The target is a DUF4375 domain-containing protein from Actinoplanes, or possibly one domain of it. The site joins its N-terminal helix to a loop near its C-terminus. The binder is an antibody Fv, with its heavy chain (HC) and light chain (LC) each numbered sequentially. Every structure and binding outcome here is computed rather than measured.

Target sequence: MTQALASQAAEVVWSRARADLGNGPGDRHLRALLLVHGIVTNCGPAHAAISCEPAELTVAAEACRYLGLDDLAALLLRLPDATGSDSAERLLDEEYYELVPDDATIRRAFEQRYATTPDDFEEITARRFPRYHTAEK

Starting binder: VH: QVQLVQSGAEVKKPGASVKVSCKASGYTFTSDYMQWVRQAPGQGLEWMGEIYPGTGSTEYTENFKDRVTMTRDTSTSTVYMELSSLRSEDTAVYYCARAVEEEFGLLGFDVWGQGTLVTVSS VL: DIQMTQSPSSLSASVGDRVTITCGASENIYFFVNWYQQKPGKAPKLLIYGASNLEDGVPSRFSGSGSGTDFTLTISSLQPEDFATYYCQNAYDYPLTFGQGTKVEIK

Structure prediction before any mutation:
């Protein structure tokens, strides 16, 4: 019973992060990674190297480490090298898709982290409390 | 087997009060929320409020909070709903229902009493 | 208060038909929705909790879906015993309001 609810909660957190929402430290990590990942998958690693501020790549790399994606973290920090030549760009592109064949790679890492440290993410709980109540004797 | 048995039908005049009982059996009475829901003839379901029998804490819908009192007696595993200043539009079947709290605070009303018809007429 | 608006208010269908009932919430309630079946003269019966979780003992032809503000109850192949009124319920915030109900009639 409760496994299905936990999966529904994880879907809410994932979806809000894709919409750049959620203000817990885990939400911020996920949002930062998904921003850079979106640029790489739509436009390639060379474009991400140009479009992203250096701080954005650093924060996304920290998010990768937070999610246990250490090889991806290292790759994101090497993206500026992608602007050096066509062959460097192709190699980074190939390496990226080897590490992240699809969104599910990041999704599974997130789900695993969410299951162990849900308090890092903005809470999803029925809002029905706290309501003001007369004190019980 | 989890069961909720309510008191019998009542006929009241406008301005009177009614107190409906709901006796629980087959589970730990103090562990789950108890809800009250009414249904006027031919109409839908209307949530009135809840009580947590473990503490006696209550929550009422705004429409009823000045006229409704929910109490419990843990020694008899019974919840009571009292509605005062009755009007003809209070004619309805009144249900108690147990709610089990799932993860994230979700409440499912999984066991219902048989209902108690309260008729208010002059 | 969160308003739950069901559609349609009634429908007629044949045995074997796929039936879809919708419920709209006046604000985001995530997955905090329950569905109930009520037959004439009987108490309601919980079918689905948390938008899509089937209560024990409920036939697998019943399913629920949706999140946010739009929710759906589906009966994949309508049976004669499914003649009833169906209610959605906000389970997100007090008051725990019900939709106005959808009456399903078998032709």

Residues marked HC or LC belong to the binder, and unmarked ones to the target. Each trial makes two substitutions in the parent, the best design so far, so neither can take sole credit or blame.

The first trial makes LC F31→L and LC S52→D. The phenylalanine rests against L5, Q8, A9, V12 and I124, and the serine hydrogen-bonds to Q8. Is the predicted effect on affinity enhancing, neutral or detrimental? Strongly detrimental. No reliable binding pose emerges, so the new contacts are unknown. Leucine may be too small to span both helix and loop.

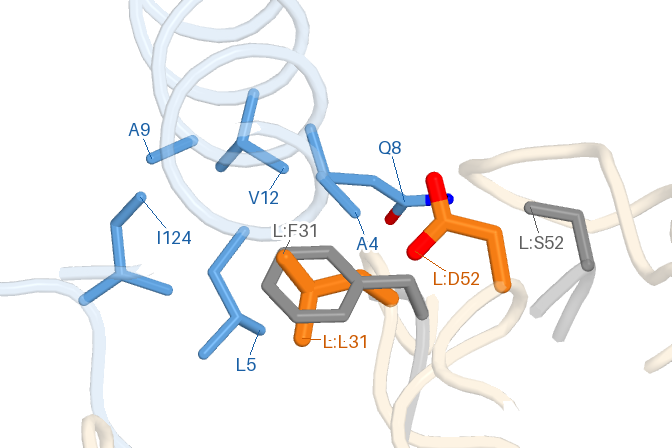
LC F31→L and LC S52→D near target L5, Q8, V12 and I124, with old side chains gray, new ones orange and target residues blue. Throughout, dashed lines are the polar contacts of just the one model drawn; some don't hold up in repeat predictions, and the text doesn't count them.

Next come LC F32→A, where the ring lies on T125 and A126, and LC Y94→L, where the tyrosine touches R128 and R131 and hydrogen-bonds to R128. Would they be expected to raise or lower binding? Lower it greatly, most likely. Again the model finds no convincing pose. Losing two aromatic rings probably leaves the loop with too little support.

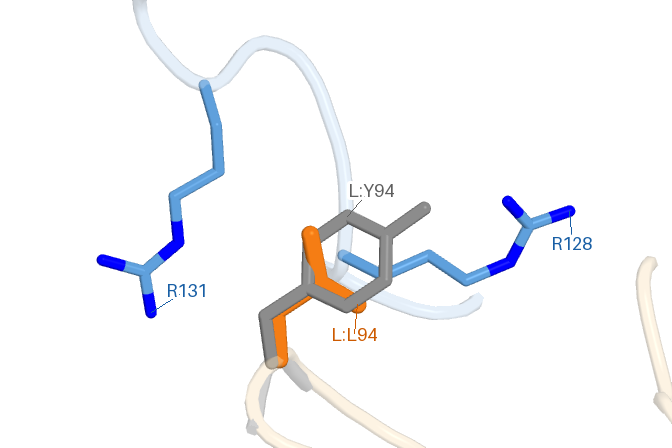
LC Y94→L near target R128 and R131, with the variant laid onto the parent's pose.

HC T58→L and HC V100→I replace residues that make no lasting contact with the target. How does predicted binding shift, if at all? It shifts upward, and this design becomes the parent. HC L58 nestles against Y132, H133 and T134 and forms a backbone hydrogen bond with Y132, while HC I100 stays out of contact. Its neighbors HC I51 and HC T55 also engage this stretch, and HC E50 gains a salt bridge to R128. The wider footprint plausibly explains the gain.

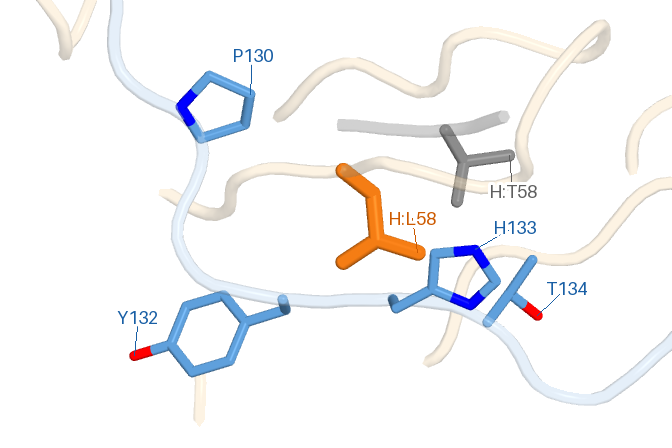
HC T58→L beside target P130, Y132, H133 and T134.

LC Y49 only grazes M1, while LC Y92 leans on A126 and R127 and bonds backbone to backbone with R127. With LC Y49→F and LC Y92→W, would the binder lose grip? Yes, its modelled grip loosens. The pose changes: the phenylalanine has no steady partner, and the tryptophan lies against V12, I124, A126 and F129. Its larger ring may not fit where the backbone can pair with R127.

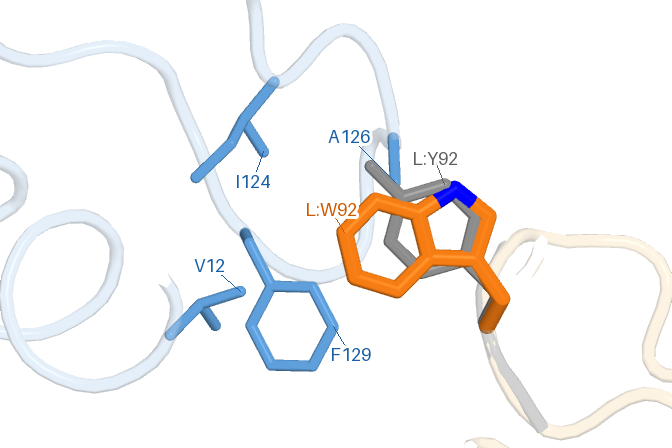
LC Y92→W among target V12, I124, A126 and F129, with the parent laid onto the variant's pose.

LC E27→K replaces a salt-bridge partner of R127, and LC F31→L again replaces the ring between the helix and I124. Is it true or false that they boost affinity? False; predicted affinity drops sharply. The lysine finds no partner and the leucine reaches only Q8 and V12. Like charges near R127 and thinner packing on the helix probably both hurt.

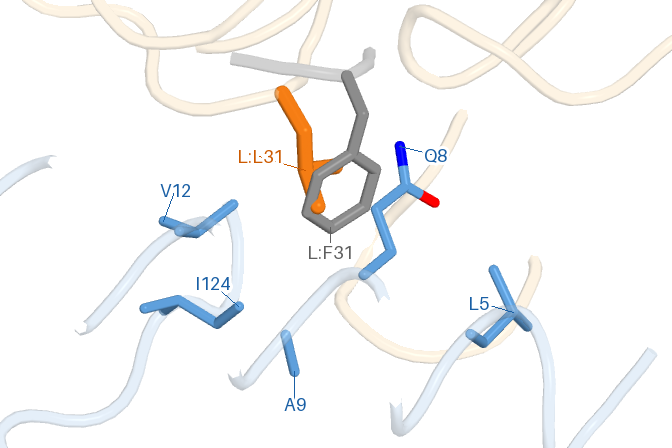
LC F31→L facing target L5, Q8, A9, V12 and I124.

LC S52→D returns at the hydrogen bond to Q8, now with LC D93→P, where the aspartate touches R127 and forms a salt bridge with it. Does this variant show enhanced affinity over the parent? No, it is predicted to be much diminished. LC D52 keeps the bond to Q8, but the proline makes no stable contact, and LC E27 and LC Y92 also release R127. Proline has no charge and restricts the backbone, which may unsettle this whole cluster.

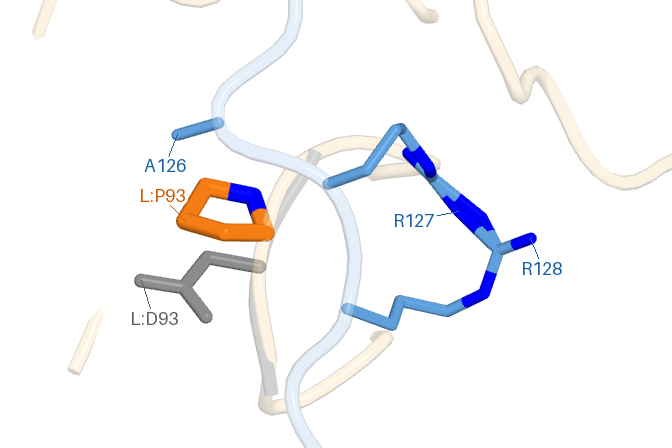
LC D93→P beside target A126, R127 and R128.

HC S57 brushes P130, Y132 and H133, and HC E103 sits against T2. How would you classify HC S57→D with HC E103→F? Detrimental, by prediction. The aspartate touches P130 and hydrogen-bonds to H133, and the phenylalanine covers M1 and L5. However, HC E101 loses its salt bridge to R128 and HC F104 leaves A6, suggesting that the new contacts come at the cost of established ones.

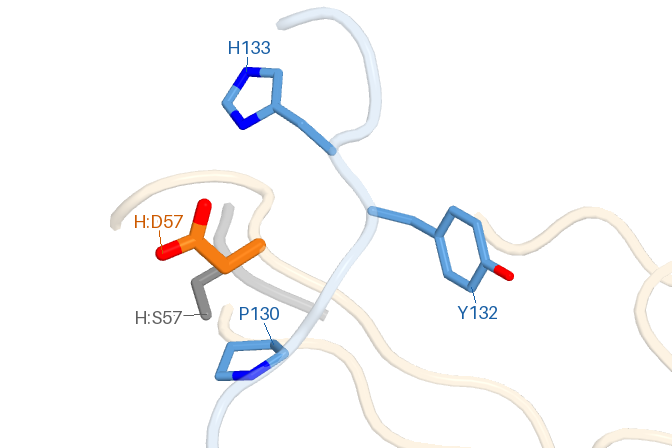
HC S57→D near target P130, Y132 and H133.

HC F104 covers L5, A6 and A9 and shares a backbone hydrogen bond with A126, while LC S52 bonds to Q8. Should HC F104→Y with LC S52→R raise or lower binding? Raise it, the model suggests, making this the new parent. The tyrosine keeps the phenylalanine's contacts, and the arginine lies along Q8 and forms a salt bridge with E11. A positive charge seems to suit this acidic spot, which also fits the poor showing of both LC S52→D variants.

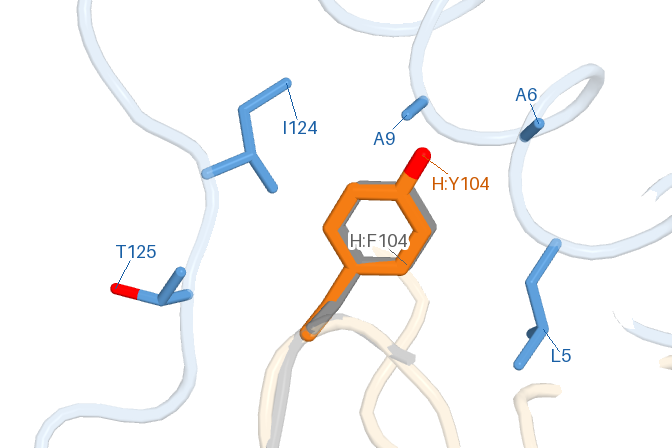
HC F104→Y among target L5, A6, A9, I124 and T125.

HC E59→Y replaces a glutamate that touches P130 and holds R131 by both a salt bridge and a hydrogen bond. HC Y104→L replaces the ring on L5, A6 and A9. Which way, if any, does computed binding move? It moves downward. HC Y59 touches only Y132, and nearby hydrogen bonds to the target's tail disappear. HC L104 meets L5 and T125 but misses both alanines. The lost charge pair and reduced helix coverage are likely causes.

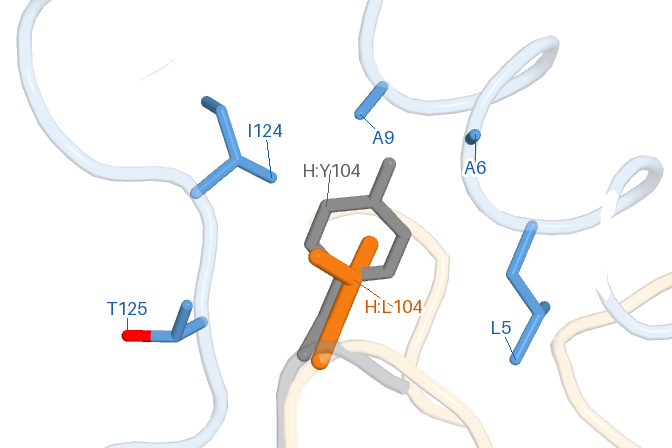
HC Y104→L among target L5, A6, A9, I124 and T125.

HC Y104→H changes that same ring, while LC N53→K replaces a hydrogen-bond partner of Q8. Would this variant lose its hold? Yes, its predicted hold is far weaker. The histidine touches M1 and L5 and bonds to the loop at I124, T125 and A126, but leaves A6 and A9. The lysine abandons Q8 and merely skims T2. Extra polar bonds apparently cannot replace a close fit to the helix.

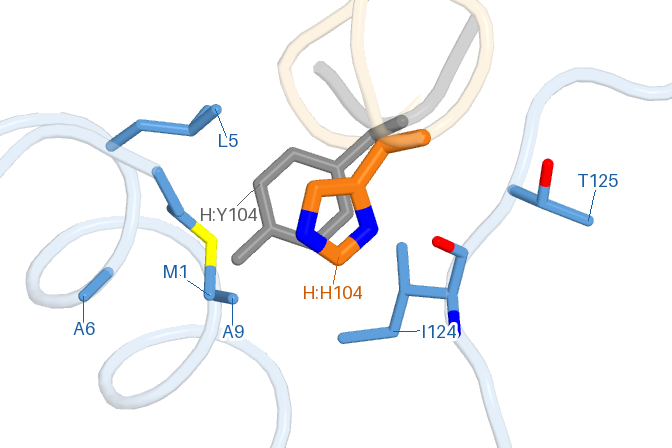
HC Y104→H near target M1, L5, A6, A9, I124 and T125.

HC L107 lies against R128, and LC D56 has only a glancing contact with M1. Is it true that HC L107→K with LC D56→I would improve affinity? False; modelled affinity goes down. Neither new residue keeps a steady contact, and the salt bridge from LC E27 to R127 is lost. A lysine is probably unwelcome beside the positively charged R128.

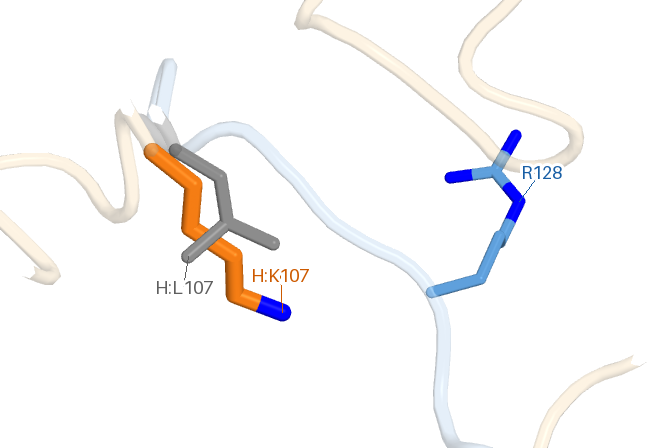
HC L107→K beside target R128.

LC Y49→I and LC Y92→I replace the tyrosine on M1 and the one on A126 and R127. Is affinity enhanced over the parent? Yes, enhanced in the prediction, and both substitutions are carried forward. LC I49 still touches M1, and LC I92 keeps both the packing and the backbone bond with R127. HC Y104 adds a hydrogen bond to T125, and LC N53 reaches M1. Smaller side chains may let the surfaces settle closer, in contrast to tryptophan at LC position 92.

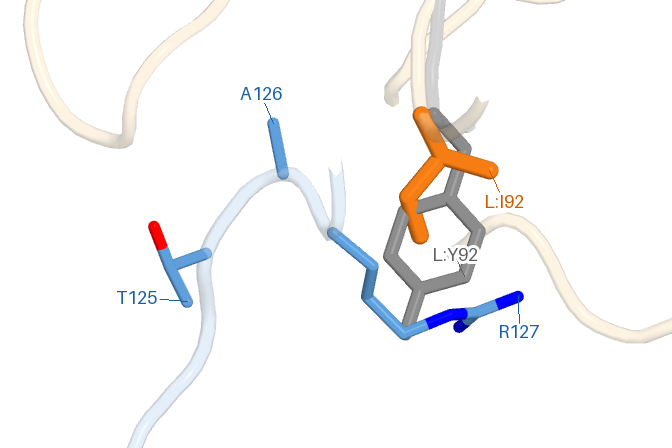
LC Y92→I beside target T125, A126 and R127.

HC G108 has no regular contact, and LC Y94 now rests on R128, F129 and P130. Are HC G108→I and LC Y94→F enhancing, neutral or detrimental? Neutral, as predicted, so the parent stays. The isoleucine remains out of contact and the phenylalanine keeps the same partners, though HC E50 loses its salt bridge to R128. The tyrosine's hydroxyl appears dispensable.

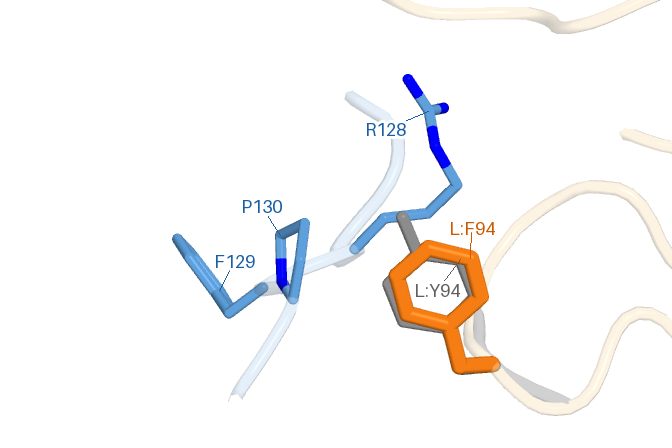
LC Y94→F against target R128, F129 and P130.

HC L107→V and LC Y94→H alter two residues that press on R128. Would you expect binding to rise or fall? Neither; predicted binding is about the same, and the parent is retained. Both still touch R128, and the histidine keeps P130 but not F129. HC Y33 picks up P130, while the HC E50 salt bridge is again lost. A smaller nonpolar side chain and a different flat ring seem adequate here.

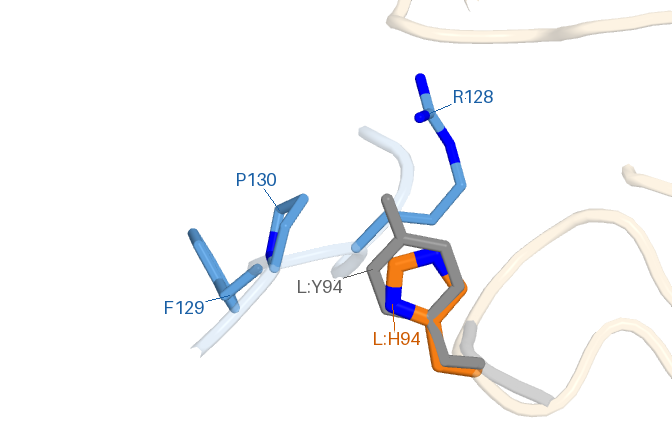
LC Y94→H near target R128, F129 and P130.

HC S57→L enlarges the serine at the fringe of P130, Y132 and H133, and HC L106→F enlarges the leucine on L5. How does modelled binding respond? It shifts far downward. The leucine now meets R128 and the phenylalanine touches L5 and Q8. Salt bridges vanish from HC E50 and HC E101 to R128, and from HC E62 to R131. The added bulk probably displaces the loop from its acidic partners.

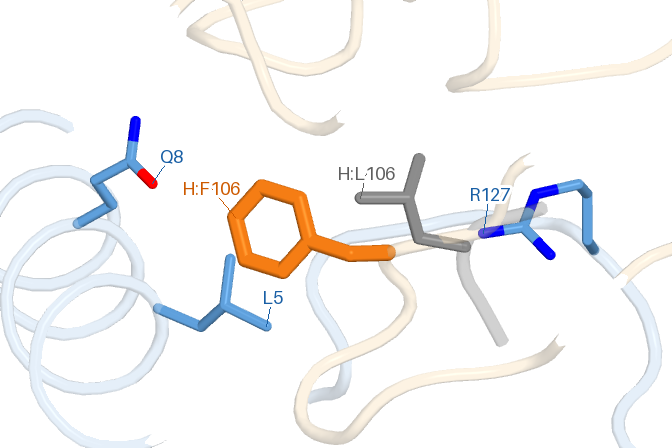
HC L106→F near target L5, Q8 and R127.

The best design overall carries HC T58→L, V100→I and F104→Y, together with LC Y49→I, S52→R and Y92→I. It is predicted to bind far better than the starting design, and its interface is modelled with confidence.

Final binder: VH: QVQLVQSGAEVKKPGASVKVSCKASGYTFTSDYMQWVRQAPGQGLEWMGEIYPGTGSLEYTENFKDRVTMTRDTSTSTVYMELSSLRSEDTAVYYCARAIEEEYGLLGFDVWGQGTLVTVSS VL: DIQMTQSPSSLSASVGDRVTITCGASENIYFFVNWYQQKPGKAPKLLIIGARNLEDGVPSRFSGSGSGTDFTLTISSLQPEDFATYYCQNAIDYPLTFGQGTKVEIK

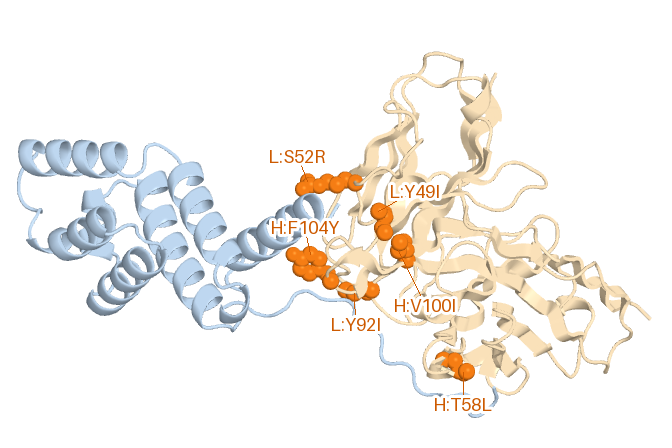
The whole final complex, with the target pale blue, the binder pale orange and side chains that differ from the start as orange spheres.

The predictions favor a binder that holds the helix and the loop together. On the helix, they favor six-membered aromatic rings at HC 104 and LC 31 over L5 and A9, a hydrogen-bond partner for Q8 at LC 53, and arginine at LC 52 facing E11. Around R127, R128 and R131, they favor keeping the acidic residues, including LC E27, LC D93, HC E59 and HC E101. They also favor rings at LC 32 and LC 94, modest nonpolar side chains at LC 92 and HC 107, and leucine at HC 58 to engage Y132 through T134.

With the caveat that substitutions were tested in pairs, the predictions argue against lysine near the target's arginines, aspartate at LC 52, proline at LC 93, and smaller replacements for the rings on the helix. Extra bulk at LC 92, HC 57 or HC 106 also fares poorly, even when it makes new contacts.